A protein surface that mixes leucines and methionines with charged side chains and exposed backbone poses a double problem. A binder has to cover the greasy parts closely while offering partners to the polar groups it cuts off from water. Here that surface belongs to an AB hydrolase-1 domain-containing protein from Adineta steineri, possibly a single domain of it, and the binder is a nanobody.

Target sequence: MPHAKLSAENHNLDLYYELHGSGKTKIIFIMGLMTDGGAWFSQTSFFRDQPEYQCVSYDNRGCGRSSAPLTFKYTTTQMAKDALALIDHLKWTECDVVGVSMGGMIALEFALLAPERILSLTLLATHAGGIACVRENKCQ

Starting nanobody: EVQLVESGGGLVQAGGSLRLFCAASGFTFSDYFDAWLRQAPGKRREWVALIAIDGRARYADSVKDRFTISRDNAKNTVSLQMNSLKPEDTAIYFCARIANADNILWGQGTQVTVSS

In silico complex, binder last:
Amino acid sequence: MPHAKLSAENHNLDLYYELHGSGKTKIIFIMGLMTDGGAWFSQTSFFRDQPEYQCVSYDNRGCGRSSAPLTFKYTTTQMAKDALALIDHLKWTECDVVGVSMGGMIALEFALLAPERILSLTLLATHAGGIACVRENKCQ
Amino acid sequence: EVQLVESGGGLVQAGGSLRLFCAASGFTFSDYFDAWLRQAPGKRREWVALIAIDGRARYADSVKDRFTISRDNAKNTVSLQMNSLKPEDTAIYFCARIANADNILWGQGTQVTVSS
Repeated sequence: MPHAKLSAENHNLDLYYELHGSGKTKIIFIMGLMTDGGAWFSQTSFFRDQPEYQCVSYDNRGCGRSSAPLTFKYTTTQMAKDALALIDHLKWTECDVVGVSMGGMIALEFALLAPERILSLTLLATHAGGIACVRENKCQ
Repeated sequence: EVQLVESGGGLVQAGGSLRLFCAASGFTFSDYFDAWLRQAPGKRREWVALIAIDGRARYADSVKDRFTISRDNAKNTVSLQMNSLKPEDTAIYFCARIANADNILWGQGTQVTVSS
């Protein structure tokens, strides 16, 4: 469950993810900067209980339990490549994509990078104070 | 105070063409996407086309090969060329500029009606 070791094209990122459910309809949840994938708990809990869905949340590079490749700046284009590499690791051919806040920009980049992999695209606004960073690592 | 203003909507016969325009005024984001969405009566607003600053574009399957989204960076406009129009393309068309999910600018919308 916990980590995907991505290729050199993704800076050898060790990407922490959580997989919930076993259904045929795949959903990837993309978090904004400065917090980890645990912020999707309500959404992943809801879909875990639905037999038709399988969903994944993950910690973006430099956040939470994912590694932090040494680079001056993390771009949304690179983070979209990380999302694509994750669904390749999971052997998902297509998925629904949900992005919150700056995770919405990653989701849009993903939809342009690999349009054939995207069944739908949803952008979510944040609530004031509704997303918190886990103390172990911080995004930059 | 930033505004997006759509124009070019109207009534057209099935099989015809229209070109929609969206003019943005008063600002620049350093990074954003432009999009066209549409809402038919009784339906949810749906993606039609998406374009990045660098010109990469994505289309809904229902409009692929019939619609083309384009940007003119010098004029700060985005357009949607709609060919081979069908009655099911009837909708209010909205342009949007997306800096992130918390910062989306919407136009007021323009009506497109395709008669059989």

All structures and binding changes here are computed predictions, unconfirmed by experiment. Numbering runs sequentially along each chain, without an antibody scheme. Each candidate edits the running best, initially the starting nanobody.

What happens with F33Y and A52P? The binder's Phe33, in CDR1, lies against target Met105, Leu108, Glu109 and Leu112, while its Ala52, in CDR2, grazes Leu112. Predicted affinity decreases sharply, and no reliable bound arrangement emerges. The hydroxyl may be hard to bury, or proline may distort CDR2.

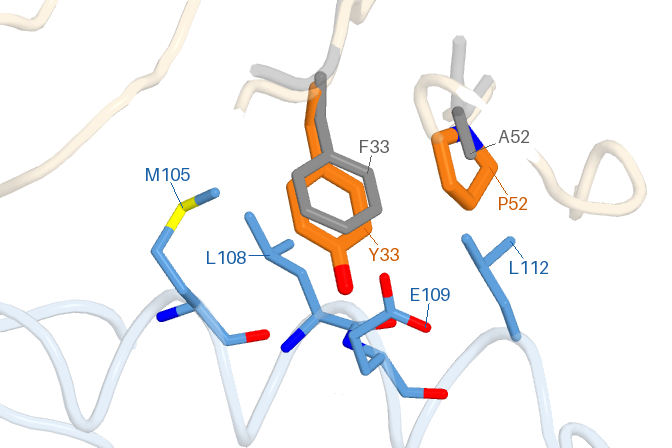
F33Y and A52P beside target Met105, Leu108, Glu109 and Leu112, with old side chains gray, new ones orange and target residues blue. Here and below, any dashes link polar atoms that lie close in one sampled model; some don't hold up in repeat predictions, and the text doesn't count them.

How do S30D and D31Y fare in CDR1, where Ser30 has no lasting contact and Asp31 only brushes target Met105? The pair is predicted to improve binding and becomes the running best. Tyr31 hydrogen-bonds to target Thr76 and Glu109 and rests against Thr76 and Met105. Its ring and hydroxyl plausibly suit this mixed patch, though Asp30 could contribute without touching the target.

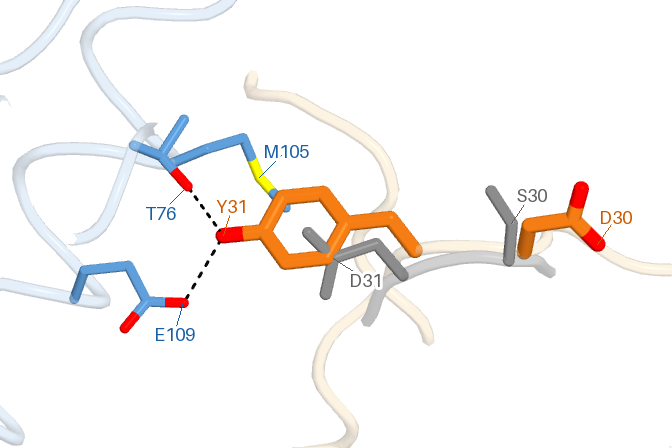
D31Y and S30D with target Thr76, Met105 and Glu109.

What about R58N and Y59N in CDR2? Arg58 hydrogen-bonds to the backbone of target Ala111, Pro115 and Ile118, whereas Tyr59 has no regular partner. Predicted affinity increases, and both edits are carried forward. Asn58 keeps only a contact with target Pro115, while the binder's Ile104 and Trp106 gain contact with target Ile131. The local losses do not explain the improvement, but the nanobody may sit better overall.

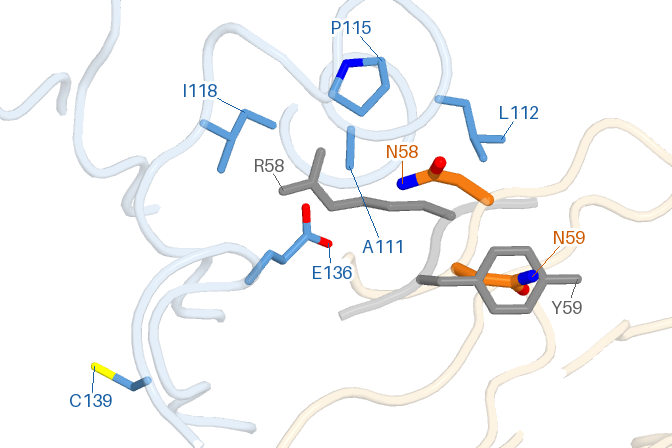
R58N and Y59N with target Ala111, Leu112, Pro115 and Ile118.

What follows from F33M and L50I, given that the binder's Phe33 and Leu50 both cover target Leu108 and Leu112? Predicted affinity decreases steeply. Met33 reaches the same residues as the ring did, but Ile50 loses target Leu112, and the binder's framework Trp47 loses target Leu108 and Leu121. Both replacements are hydrophobic, so the trouble is probably shape.

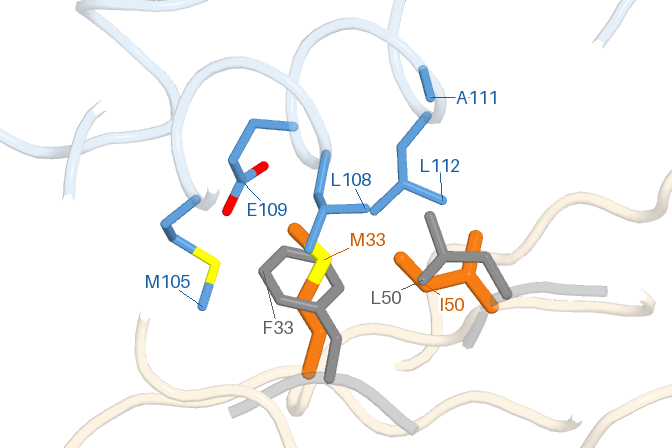
F33M and L50I with target Met105, Leu108, Glu109 and Leu112.

How do A57T and N100S compare? Ala57 in CDR2 skims target Leu112, and Asn100 in CDR3 leans on target Met102 and Met105. Predicted affinity is essentially unchanged, so the running best stands. Both new residues touch the target only lightly, and the nanobody shifts, shedding contacts with target Pro115, Ile131 and Cys133. Neither original side chain appears essential.

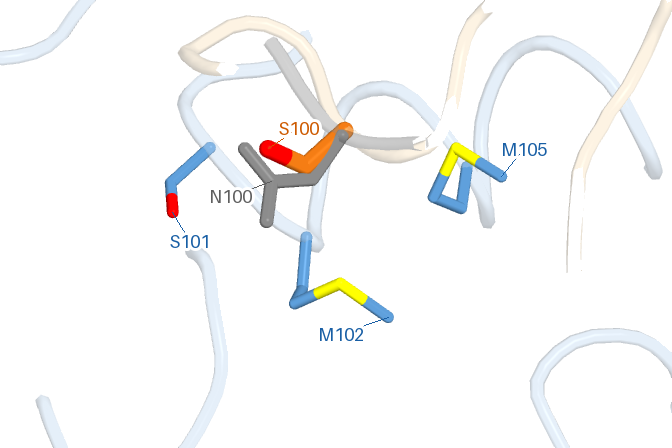
N100S with target Ser101, Met102 and Met105.

What do Y32K in CDR1 and A99L in CDR3 do? Both old residues lightly touch target Met105, and Ala99 also brushes target Met102. The edits are predicted to impair binding severely. Neither replacement holds a contact, the nanobody moves, and its Tyr31 loses the hydrogen bonds to target Thr76 and Glu109. The original residues may help by supporting the shape of the loops.

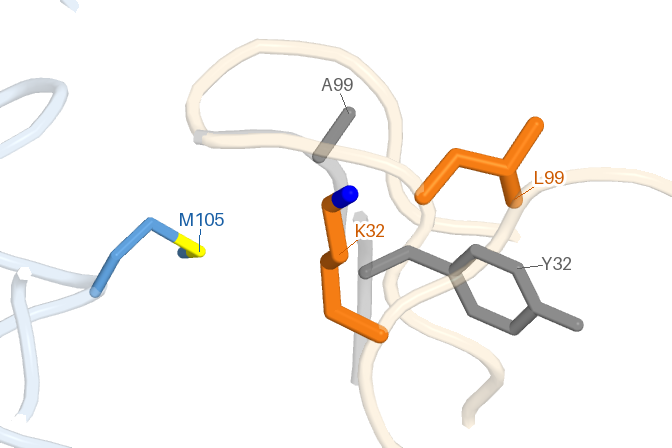
A99L and Y32K with target Met105.

What if F33I, facing the target helix around Leu108, comes with N58R, which restores arginine where Asn58 meets target Pro115? There is a large decrease in predicted affinity. Ile33 retains the ring's partners, and Arg58 touches target Leu112 and Pro115 without recovering its earlier hydrogen bonds. The binder's Ile98 also loses target Leu123. A branched side chain may be a poor substitute for a flat ring, although the arginine could share the blame.

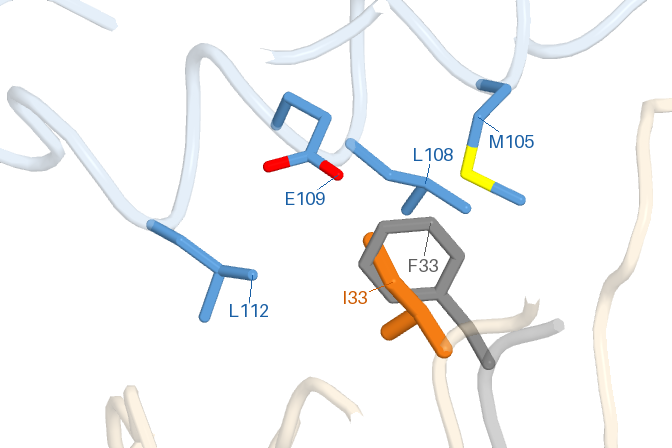
F33I with target Met105, Leu108, Glu109 and Leu112.

How does the binder respond to F33V and N100S, which replace the ring on that helix and the asparagine against target Met102 and Met105? Predicted affinity decreases greatly, and the complex cannot be modelled with confidence. Since N100S was tolerated in another pairing, suspicion falls on valine, which may be too small to cover the helix.

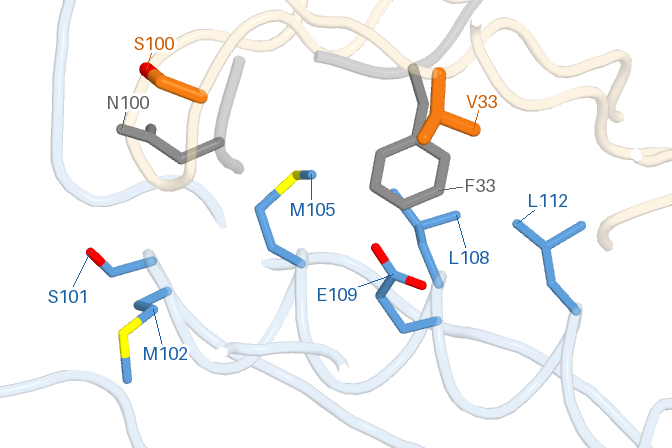
F33V and N100S with target Met102, Met105, Leu108 and Leu112.

What comes of F33K with D102P? While Phe33 covers the target's leucines, Asp102 in CDR3 hydrogen-bonds to target Ser101, Thr126 and His127. This candidate is predicted to impair binding heavily, and its placement is too uncertain to read contacts. Lysine would put charge on a greasy patch, and proline has neither a carboxylate nor a backbone NH, so either could be responsible.

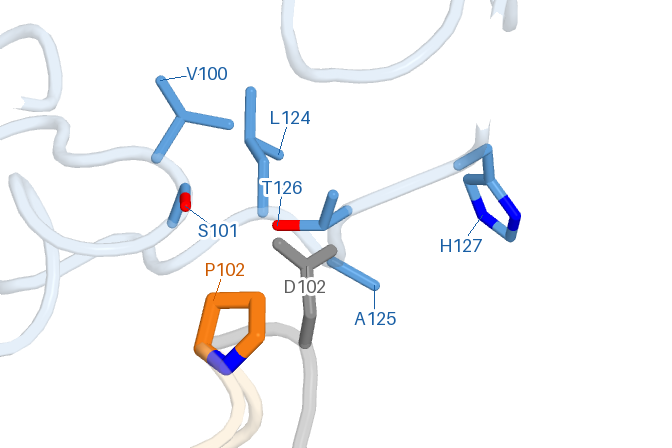
D102P with target Ser101, Ala125, Thr126 and His127.

Where do R56L and I98H lead? The binder's Arg56 forms a salt bridge with target Glu109 and lies along Leu112, and its Ile98 meets target Leu108 and Leu123. Predicted affinity decreases sharply, with no dependable structure to inspect. Losing the charge pair and placing a polar ring among leucines are both plausible costs.

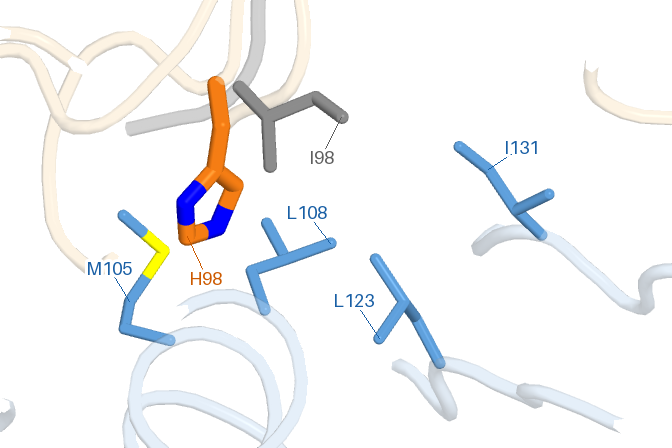
I98H with target Met105, Leu108, Leu123 and Ile131.

What about L50M and A101S? Leu50 touches target Leu108 and Leu112, while Ala101 in CDR3 sits against target Leu123 and shares a backbone-to-backbone hydrogen bond with target Ser101. Predicted affinity decreases. Yet Met50 adds target Ala111, and the new serine keeps the backbone bond and adds another hydrogen bond to the same residue. The contacts leave this result unexplained.

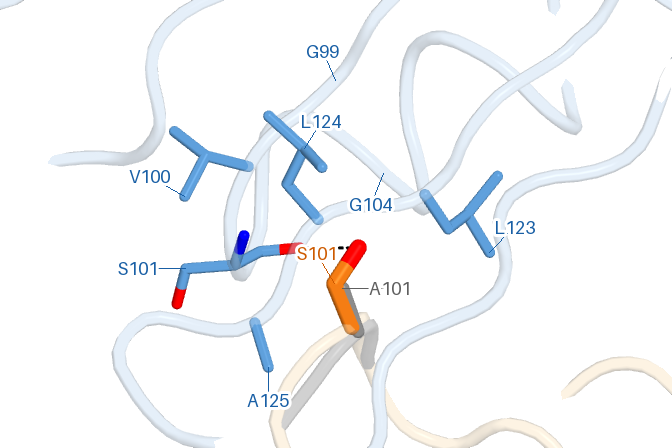
A101S with target Ser101, Leu123 and Leu124.

How do A52F and D102S fare, replacing an alanine that skims target Leu112 and the aspartate bonded to target Ser101, Thr126 and His127? They are predicted to impair binding greatly, and no trustworthy pose results. Phenylalanine may crowd the helix, or serine may be too short to bridge the aspartate's partners.

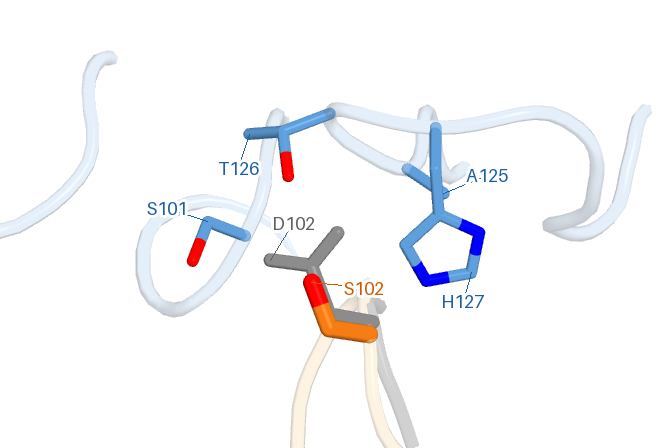
D102S with target Ser101, Ala125, Thr126 and His127.

What happens when CDR3 takes A101K and I104F? Ala101 nestles against target Ser101 and Leu123, and Ile104 against target Gly130 and Ile131. The decrease in predicted affinity is large, and the binding geometry is unresolved. A long, charged lysine probably fits poorly in the alanine's place, though the added ring may also interfere.

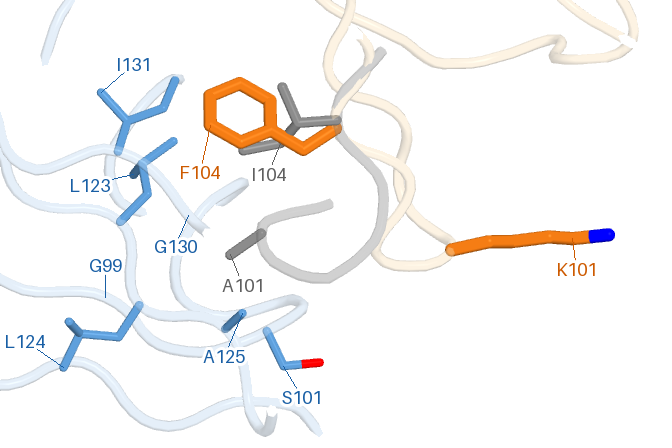
A101K and I104F with target Ser101, Leu123, Gly130 and Ile131.

And N100G with A101L, where Asn100 touches target Met102 and Met105 and Ala101 pairs with the backbone of target Ser101? Predicted affinity decreases steeply. Leu101 reaches target Gly104 and Leu124 but loses the backbone bond, and the binder's Asp102 also lets go of target Ser101. The extra bulk may push the loop away, while Gly100, now scarcely in contact, may loosen it.

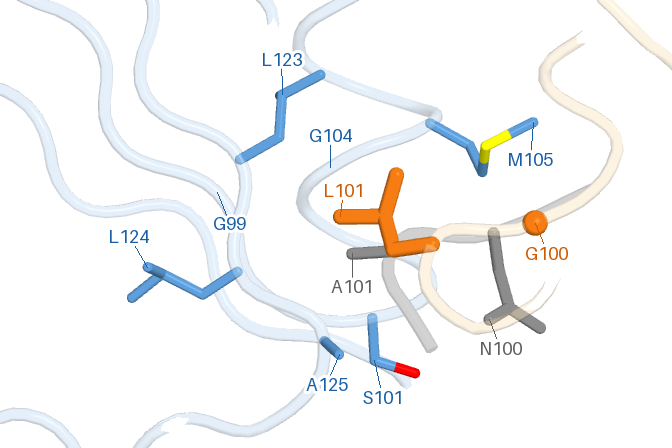
A101L and N100G with target Ser101, Gly104, Leu123 and Leu124.

What is the effect of A57G and D102E, which trim a residue grazing target Leu112 and lengthen the acid bonded to target Ser101, Thr126 and His127? The combination is predicted to impair binding. Gly57 remains marginal, and Glu102 keeps the bonds to Ser101 and Thr126, but its backbone no longer bonds to His127. With charge preserved, reach may be what matters, although glycine's flexibility could also play a part.

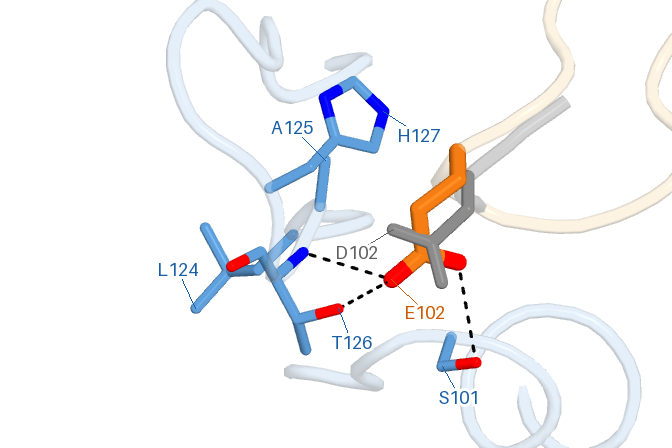
D102E with target Ser101, Ala125, Thr126 and His127.

How do L50F and N100S work together? Leu50 rests on target Leu108 and Leu112, and Asn100 on target Met102 and Met105. Predicted affinity increases, making this the running best. Phe50 keeps both leucines and adds target Ala111 and Leu121, Ser100 makes only glancing contact, and the binder's Asp61 gains a hydrogen bond to the backbone of target Lys138. As N100S brought no gain alongside A57T, fuller hydrophobic coverage by the ring is the likelier cause.

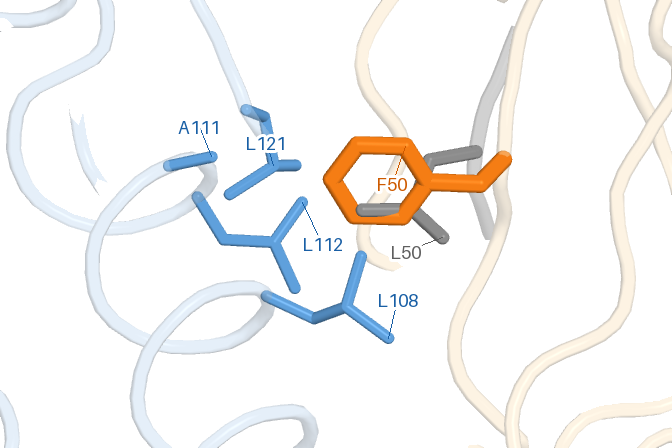
L50F with target Leu108, Ala111, Leu112 and Leu121.

What do N59D and A101V bring? Asn59 just brushes target Arg135, while Ala101 bonds to target Ser101 and touches Leu123 and Leu124. This pair is predicted to impair binding. Asp59 finds no stable partner, and Val101 adds target Gly104 and Met105 but loses the backbone hydrogen bond. As with leucine, bulk seems to prevent a close approach.

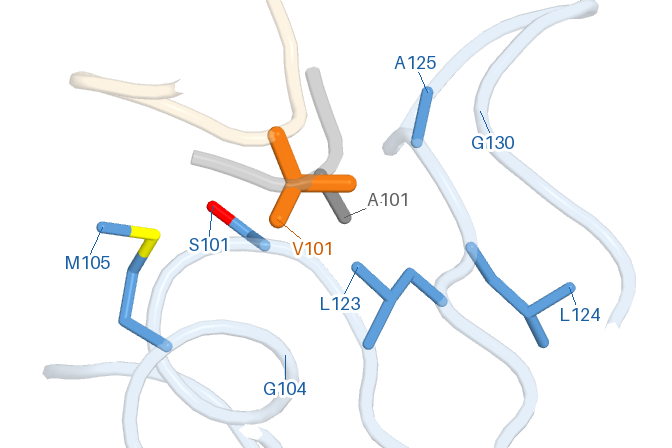
A101V with target Ser101, Gly104, Met105, Leu123 and Leu124.

What about S100L and D102N? Ser100 lightly touches target Ser101, Met102 and Met105, and Asp102 hydrogen-bonds to target Ser101 and Thr126. Predicted affinity decreases. Leu100 settles on target Met102, but the nanobody shifts, Asn102 makes none of the aspartate's hydrogen bonds, and the binder's Ala101 loses its backbone bond. The network may need a carboxylate, or leucine may displace the loop.

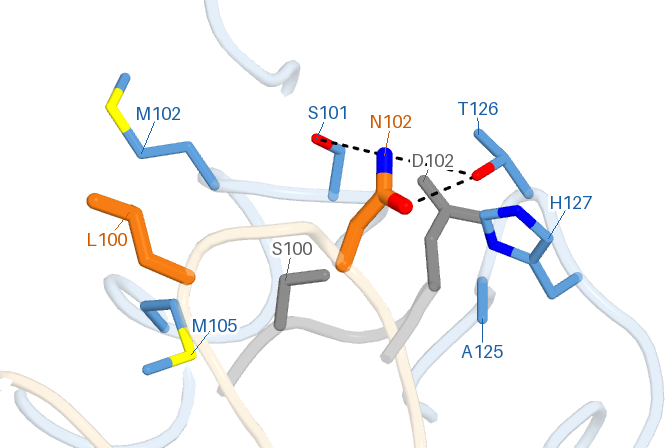
D102N and S100L with target Ser101, Met102, Thr126 and His127.

The best design overall carries S30D, D31Y, L50F, R58N, Y59N and N100S. Its predicted affinity is far higher than the starting nanobody's, and its interface is modelled with confidence.

Final nanobody: EVQLVESGGGLVQAGGSLRLFCAASGFTFDYYFDAWLRQAPGKRREWVAFIAIDGRANNADSVKDRFTISRDNAKNTVSLQMNSLKPEDTAIYFCARIASADNILWGQGTQVTVSS

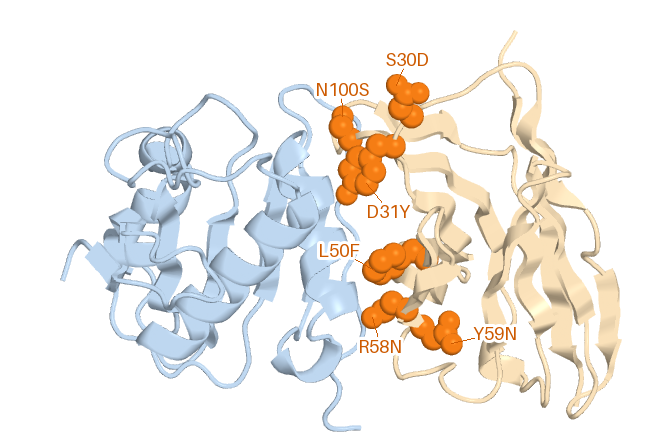
The final complex, with the target pale blue, the binder pale orange and side chains that differ from the start as orange spheres.

The predictions favor a binder that covers the target's Leu108, Leu112, Leu121 and Leu123 with broad hydrophobic side chains, here Phe33, Trp47, Phe50 and Ile98. Around that core they favor matched polar groups: the binder's Tyr31 bonds to target Thr76 and Glu109, its Arg56 pairs with Glu109, and its Asp61 with target Arg135. In CDR3, they favor a small Ala101 that lets the backbones meet, Asp102 to link target Ser101 and Thr126, and Ile104 against target Ile131.

Because the edits came in pairs, these preferences remain inferences. Still, the predictions argue against replacing the binder's Phe33, enlarging its Ala101, changing the length or charge of its Asp102, or putting polar groups into the hydrophobic core. Even lightly contacting loop residues deserve care, since they may hold the main contacts in place.